The starting design is a 93-residue minibinder that lays one of its strands alongside a strand of its target, an IraD/Gp25-like domain-containing protein from Pseudomonadota, and rests a helix against a neighbouring target helix. Every structure and outcome here is computed, and none comes from a measurement.

Target sequence: MTTPITYTSITAAHWQPALGTSGAVVEGLRDIDQSIRIILTTPKGADAHRPDFGSNLHLYIDWPVNRVTPHLVRETVDALRRWETRISVVQVQVLIEESQIRVRVQWRVADGVTQLTEVPYARAA

Starting binder: MKYTKKLEKEAKELAKKTQKEYDEFIKKNGTPDPEKRPRLVFYLILDKDKNILIPNFIIINAGKDTPDDILDKSYEIAEDFTDKFYEIVKRHQ

In silico complex, binder last:
Amino acid sequence: MTTPITYTSITAAHWQPALGTSGAVVEGLRDIDQSIRIILTTPKGADAHRPDFGSNLHLYIDWPVNRVTPHLVRETVDALRRWETRISVVQVQVLIEESQIRVRVQWRVADGVTQLTEVPYARAA
Amino acid sequence: MKYTKKLEKEAKELAKKTQKEYDEFIKKNGTPDPEKRPRLVFYLILDKDKNILIPNFIIINAGKDTPDDILDKSYEIAEDFTDKFYEIVKRHQ
Repeated sequence: MTTPITYTSITAAHWQPALGTSGAVVEGLRDIDQSIRIILTTPKGADAHRPDFGSNLHLYIDWPVNRVTPHLVRETVDALRRWETRISVVQVQVLIEESQIRVRVQWRVADGVTQLTEVPYARAA
Repeated sequence: MKYTKKLEKEAKELAKKTQKEYDEFIKKNGTPDPEKRPRLVFYLILDKDKNILIPNFIIINAGKDTPDDILDKSYEIAEDFTDKFYEIVKRHQ
């Protein structure tokens, strides 16, 4: 059985938690983490006051797993670029493990340490 | 379609060809500063639960300053990768 081909250089992104970080900075980063999760899990149209808020990730829920990833990456990048302006998106990756699909976002504020948010998406079709 | 060594070999060649095509595209058309260029890395995943091979990619450096046309073309190349992978799978049925 051949293991997945992953280039170690593509997994070398900085995603260590900030050790020794003050409580105020930790709270700010957790607020951003929560914002990312809300943006990616809120279907566009679900908030009647902001009908374009959220993402279109939900449109791909039943797509075949071998075709879905470009759309998941695009929708993730587009939604975060629009609605979470405090961050630079460092990397977006779709993880497929044990028939589960998760979206992994690596991000940072200004010149800070890279942070990681993973959002569950669906079981692989 | 279930994993086979033959499928994996063809898919690896496709991933390498796609990576080269993308790298040439971004070198010609991306911003001059390599640190500001978006980058895709194409690879394959084996889903052991279903015993299937899945095309995937990572996007790096897709910040708010990345031009929309560069991103759109990047996604087009990624979608073409998965479409061509699907055609390989169909030939192995």

The binder's second strand and the following loop make backbone hydrogen bonds to target V92 and V90. Its second helix runs along target R81, R74 and P70, with salt bridges from binder D68 to target R81 and from binder D83 to target R67. Each candidate makes one substitution in the best design so far.

The first candidate is I54→L, in the second strand, where isoleucine sits against target V65 and I96. It is predicted to bind about as well as the start, which stays in place. Leucine keeps those partners and adds target N66, while binder N56 and G63 lose contacts with target T69 and R81, respectively. A similar aliphatic side chain seems acceptable here.

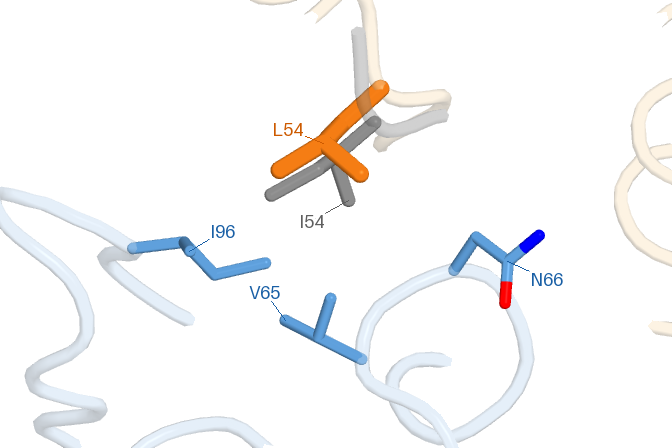
I54→L beside target V65, N66 and I96, with the old side chain in gray, the new one in orange and target residues in blue. These views use one predicted model apiece and draw its polar contacts as dashes; the description keeps to bonds found in a majority of the models.

Y86→F removes the hydroxyl from a second-helix tyrosine that only grazes target N66 and R67. Predicted binding is essentially unchanged, and the substitution is not kept. Phenylalanine makes the same faint contact, suggesting that the hydroxyl contributes little.

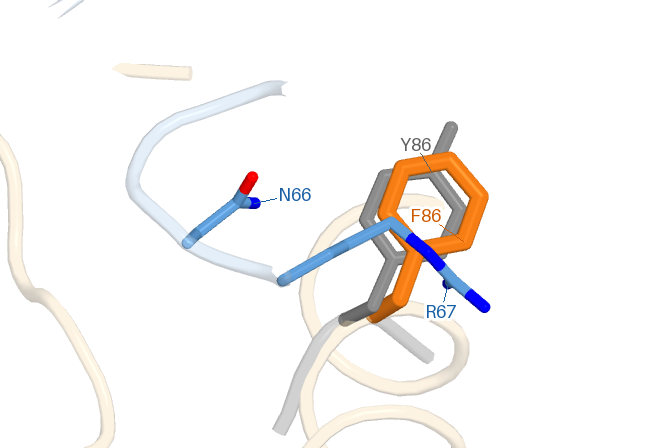
Y86→F near target N66 and R67.

In the first strand, Y43→S replaces a tyrosine that lies against target T6 and hydrogen bonds to target Q93. This candidate is predicted to bind worse. Serine has no lasting contact with the target, probably because it is too short, and a new hydrogen bond from the binder's P55 backbone to target T69 apparently does not compensate.

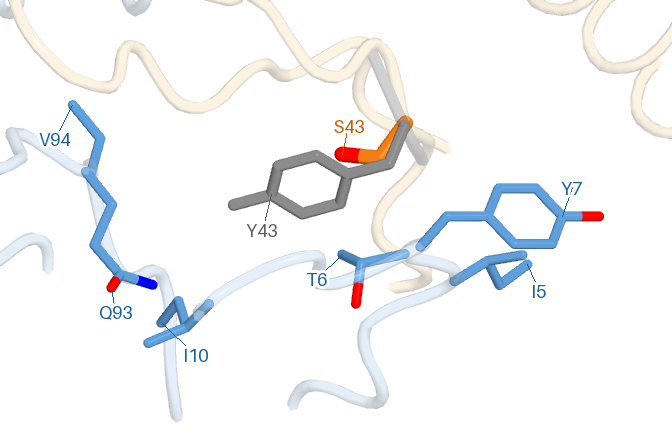
Y43→S with target I5, T6, Y7, I10, Q93 and V94.

Next door, L44→F enlarges a residue with no consistent target contact. The prediction is about the same, so leucine stays. The ring just brushes target I5, which seems too little to matter.

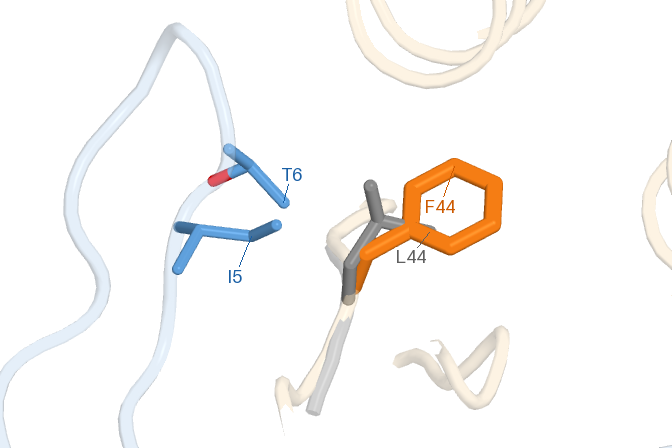
L44→F near target I5 and T6.

A78→W puts tryptophan in the second helix, where alanine nestles against target P70. The result is predicted to bind far worse. Tryptophan lies on target V73 and R74 instead, and the binder's P55 backbone gains a hydrogen bond to target T69. The helices probably approach too closely here to admit a large ring without disturbing their fit.

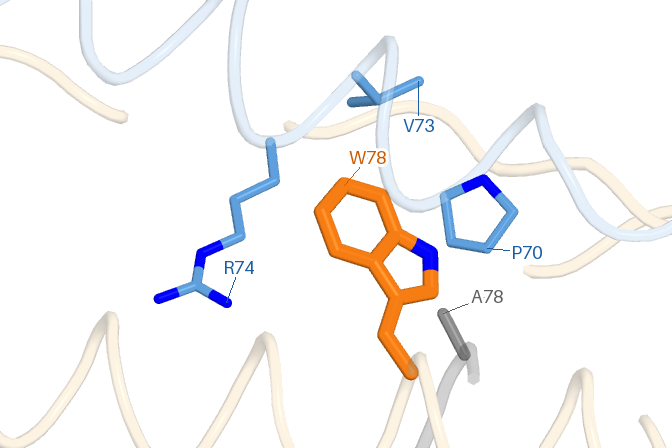
A78→W with target P70, V73 and R74.

A62→P changes the loop after the second strand, where alanine touches target V77. It is predicted to bind far better and becomes the best design so far. Proline keeps V77 and also reaches target V89, although the hydrogen bond from the binder's G63 backbone to target R81 disappears. The ring likely covers this hydrophobic patch more fully, and its restricted backbone may hold the loop in a suitable shape.

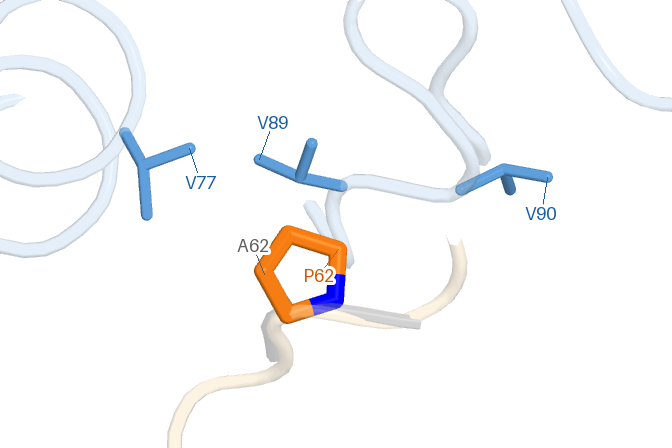
A62→P with target V77, V89 and V90.

With P62 carried forward, L44→V shortens a first-strand leucine that now skims target P4. Predicted binding holds level, and the substitution is dropped. Valine has no persistent target contact, and binder I45, N56 and T66 lose interactions with target I96, T69 and R81, respectively. As with phenylalanine, position 44 looks peripheral, though the contacts do not explain why those losses cost so little.

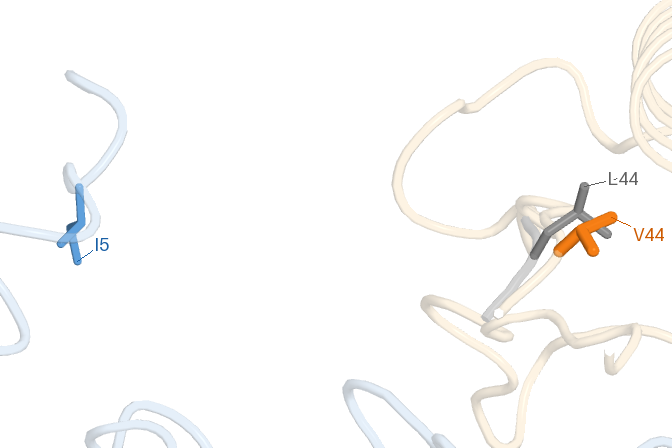
L44→V near target I5.

I54→F brings an aromatic ring to the strand position that rests on target V65 and I96. The candidate is predicted to bind worse than the best design so far. Phenylalanine touches target V65 and N66 but not I96. Binder I45 also loses target I96, and binder N56 loses its hydrogen bond to target T69, so the ring may be too bulky for this corner.

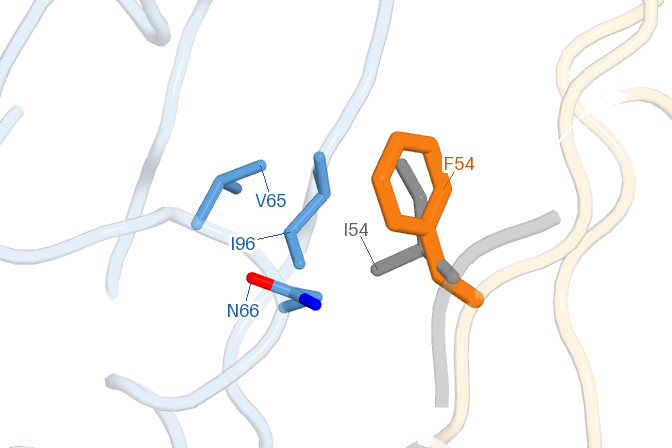
I54→F with target V65, N66 and I96.

Y75→A trims a second-helix tyrosine that lies against target R74. This design is predicted to bind far worse. Alanine hardly reaches the arginine, which now forms a salt bridge with binder D72. An aromatic ring offers a broad surface for arginine to lie on, and the salt bridge appears to be a poor replacement.

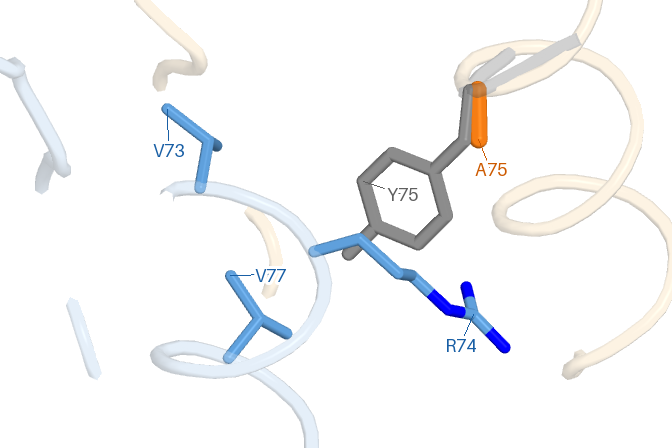
Y75→A with target V73, R74 and V77.

Y43→S comes up again, now in the P62 design, where the tyrosine makes only glancing contact with target P4, T6, Q93 and V94. Here it is predicted to bind far worse. Serine again finds no stable partner. Binder I45 loses target I96 and binder N56 loses its hydrogen bonds to target T69 and V94, while binder E79 gains contact with target H71. The tyrosine's light contacts hardly explain so large an effect; it may also support its neighbours.

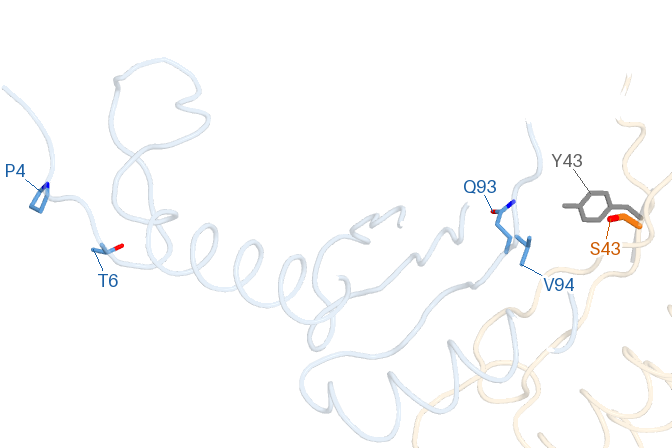
Y43→S with target P4, T6, Q93 and V94.

I59→F alters a second-strand residue that sits against target V73 and V92 and pairs with the V92 backbone. Predicted binding is much the same, so isoleucine remains. Phenylalanine keeps V73 and the backbone bond but gives up packing against V92. Elsewhere, binder G63 regains target R81, binder Y75 picks up target V77 and D78, and binder A78 loses target P70. This hydrophobic site seems to accommodate the ring through shifts that roughly cancel.

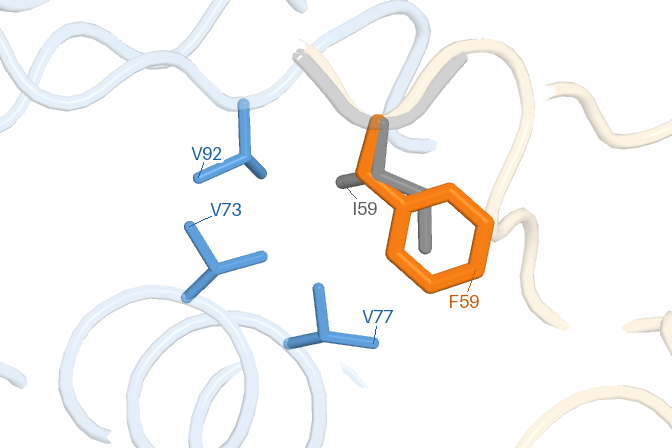
I59→F with target V73, V77 and V92.

I54→Y places tyrosine where isoleucine meets target V65 and I96. It is predicted to bind worse. Tyrosine retains those contacts and adds target N66, just as leucine does, so contacts alone do not explain the result. Since both aromatics fare worse and leucine is neutral, side-chain size or shape is the likely issue.

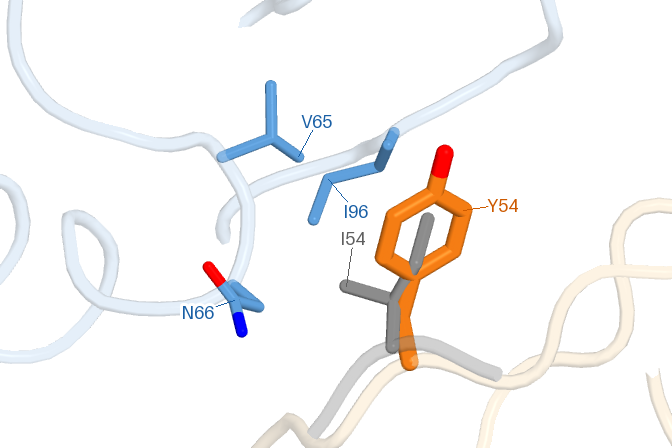
I54→Y with target V65, N66 and I96.

I59→R introduces a charge at the paired strand position facing target V73 and V92. The candidate is predicted to bind far worse. Its placement on the target is too uncertain for new contacts to be described. A plausible reason is that these valines accept nonpolar partners such as isoleucine or phenylalanine but offer nothing to offset a buried charge.

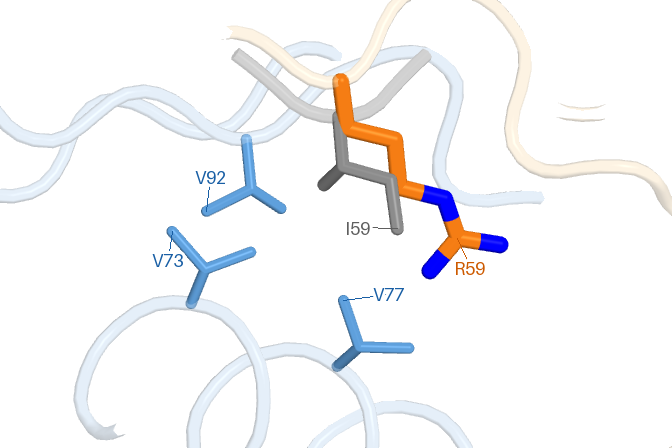
I59→R with target V73, V77 and V92.

In the loop before the second helix, T66→D replaces a threonine whose backbone hydrogen bonds to target R81. This one is predicted to bind worse. Aspartate makes no sustained target contact, binder K64 loses its hydrogen bond to the target T85 backbone, and binder L71 comes off target R81. An acid near arginine sounds attractive, but here it probably changes the loop's shape.

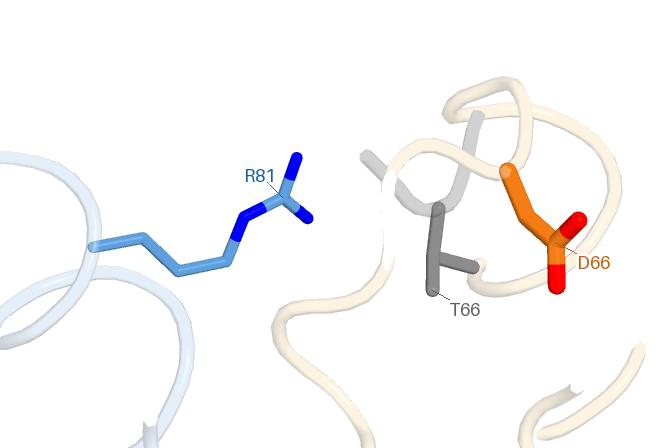
T66→D near target R81.

E79→I swaps a second-helix glutamate that lightly touches target P70 and H71 for a hydrophobic residue. There is no appreciable change in predicted binding, and glutamate stays. Isoleucine sits more firmly against those residues, but extra packing at this possibly exposed spot seems to be worth little.

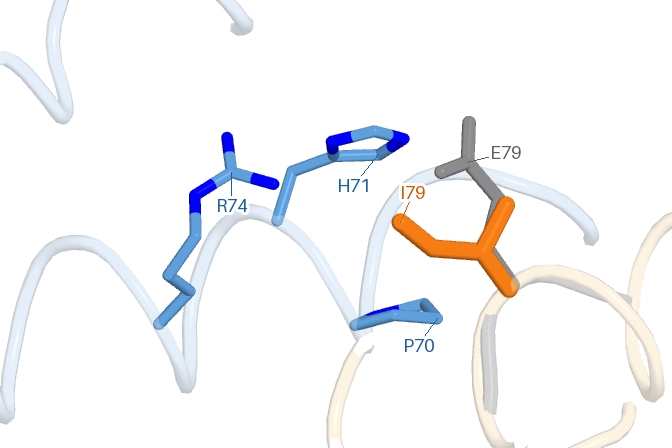
E79→I with target P70, H71 and R74.

One helical turn along, D83→W replaces the aspartate that forms a salt bridge with target R67. It is predicted to bind about equally well and is not carried forward. Tryptophan lies against that arginine, as does binder T82. Binder K50 gains a hydrogen bond to the target A125 backbone, while binder F57 loses target T69. The new contacts may roughly repay the lost charge pair.

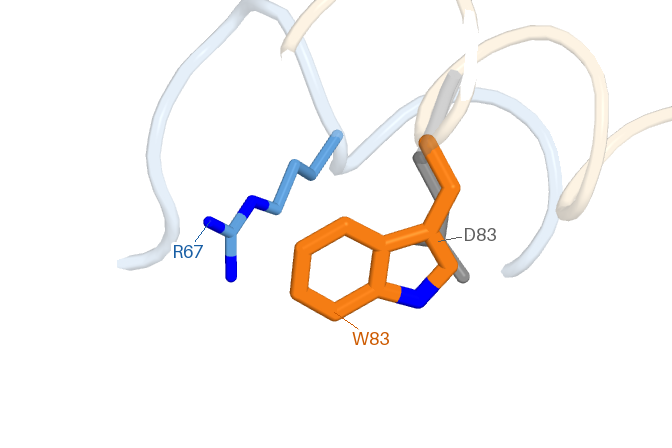
D83→W beside target R67.

Y86→E puts an acid in place of the second-helix tyrosine that only brushes target N66 and R67. The design is predicted to bind better and becomes the best design so far. Glutamate hydrogen bonds to target N66. A defined polar interaction likely suits this loop more than the loose contact offered by tyrosine or phenylalanine.

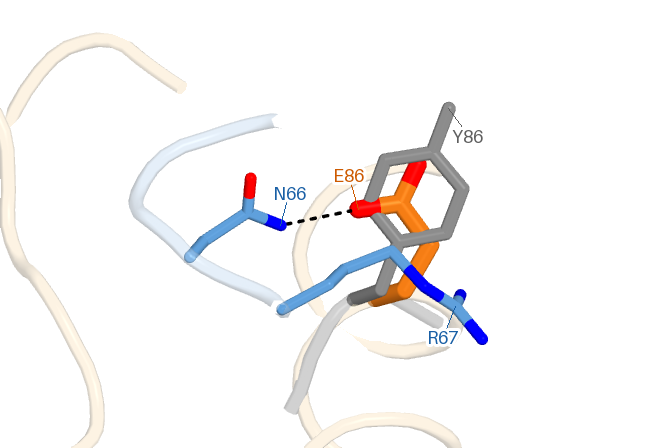
Y86→E with target N66 and R67.

On the design carrying P62 and E86, L71→R changes a second-helix leucine that leans on target R81. It is predicted to bind worse. The new arginine still lies against R81, bringing positive charges together. The binder's T66 backbone loses its hydrogen bond to that residue, while binder K64 gains one to the target I87 backbone. Charge repulsion is the likely cost.

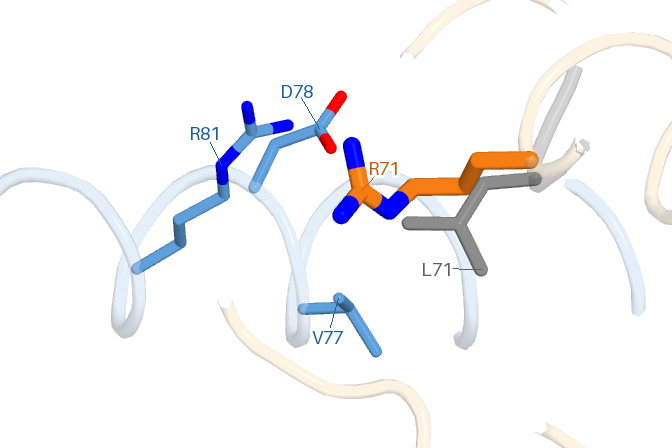
L71→R with target V77, D78 and R81.

The best design overall carries A62→P and Y86→E. It is predicted to bind far better than the start, and its interface is modelled with confidence.

Final binder: MKYTKKLEKEAKELAKKTQKEYDEFIKKNGTPDPEKRPRLVFYLILDKDKNILIPNFIIINPGKDTPDDILDKSYEIAEDFTDKFEEIVKRHQ

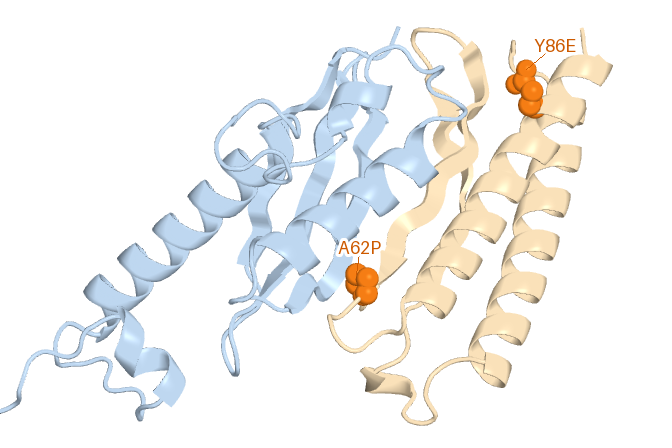
The final complex, with the target in pale blue, the binder in pale orange and the substituted side chains, P62 and E86, as orange spheres.

For this target, the predictions favor a binder that pairs its backbone with target V90 and V92 and covers the adjacent nonpolar surface. That means proline at binder position 62 against target V77 and V89, a hydrophobic residue such as isoleucine or phenylalanine at 59, and an aliphatic one at 54. Along the binder's helix, they favor a small residue at 78 facing target P70, tyrosine at 75 against target R74, leucine at 71 against target R81, and glutamate at 86 to hydrogen bond with target N66. Binder positions 44, 79 and 83 tolerate the substitutions tried. The predictions argue against shrinking binder Y43 or Y75, putting bulky rings at 54 or 78, placing arginine at 59 or 71, and replacing the loop's T66 with aspartate.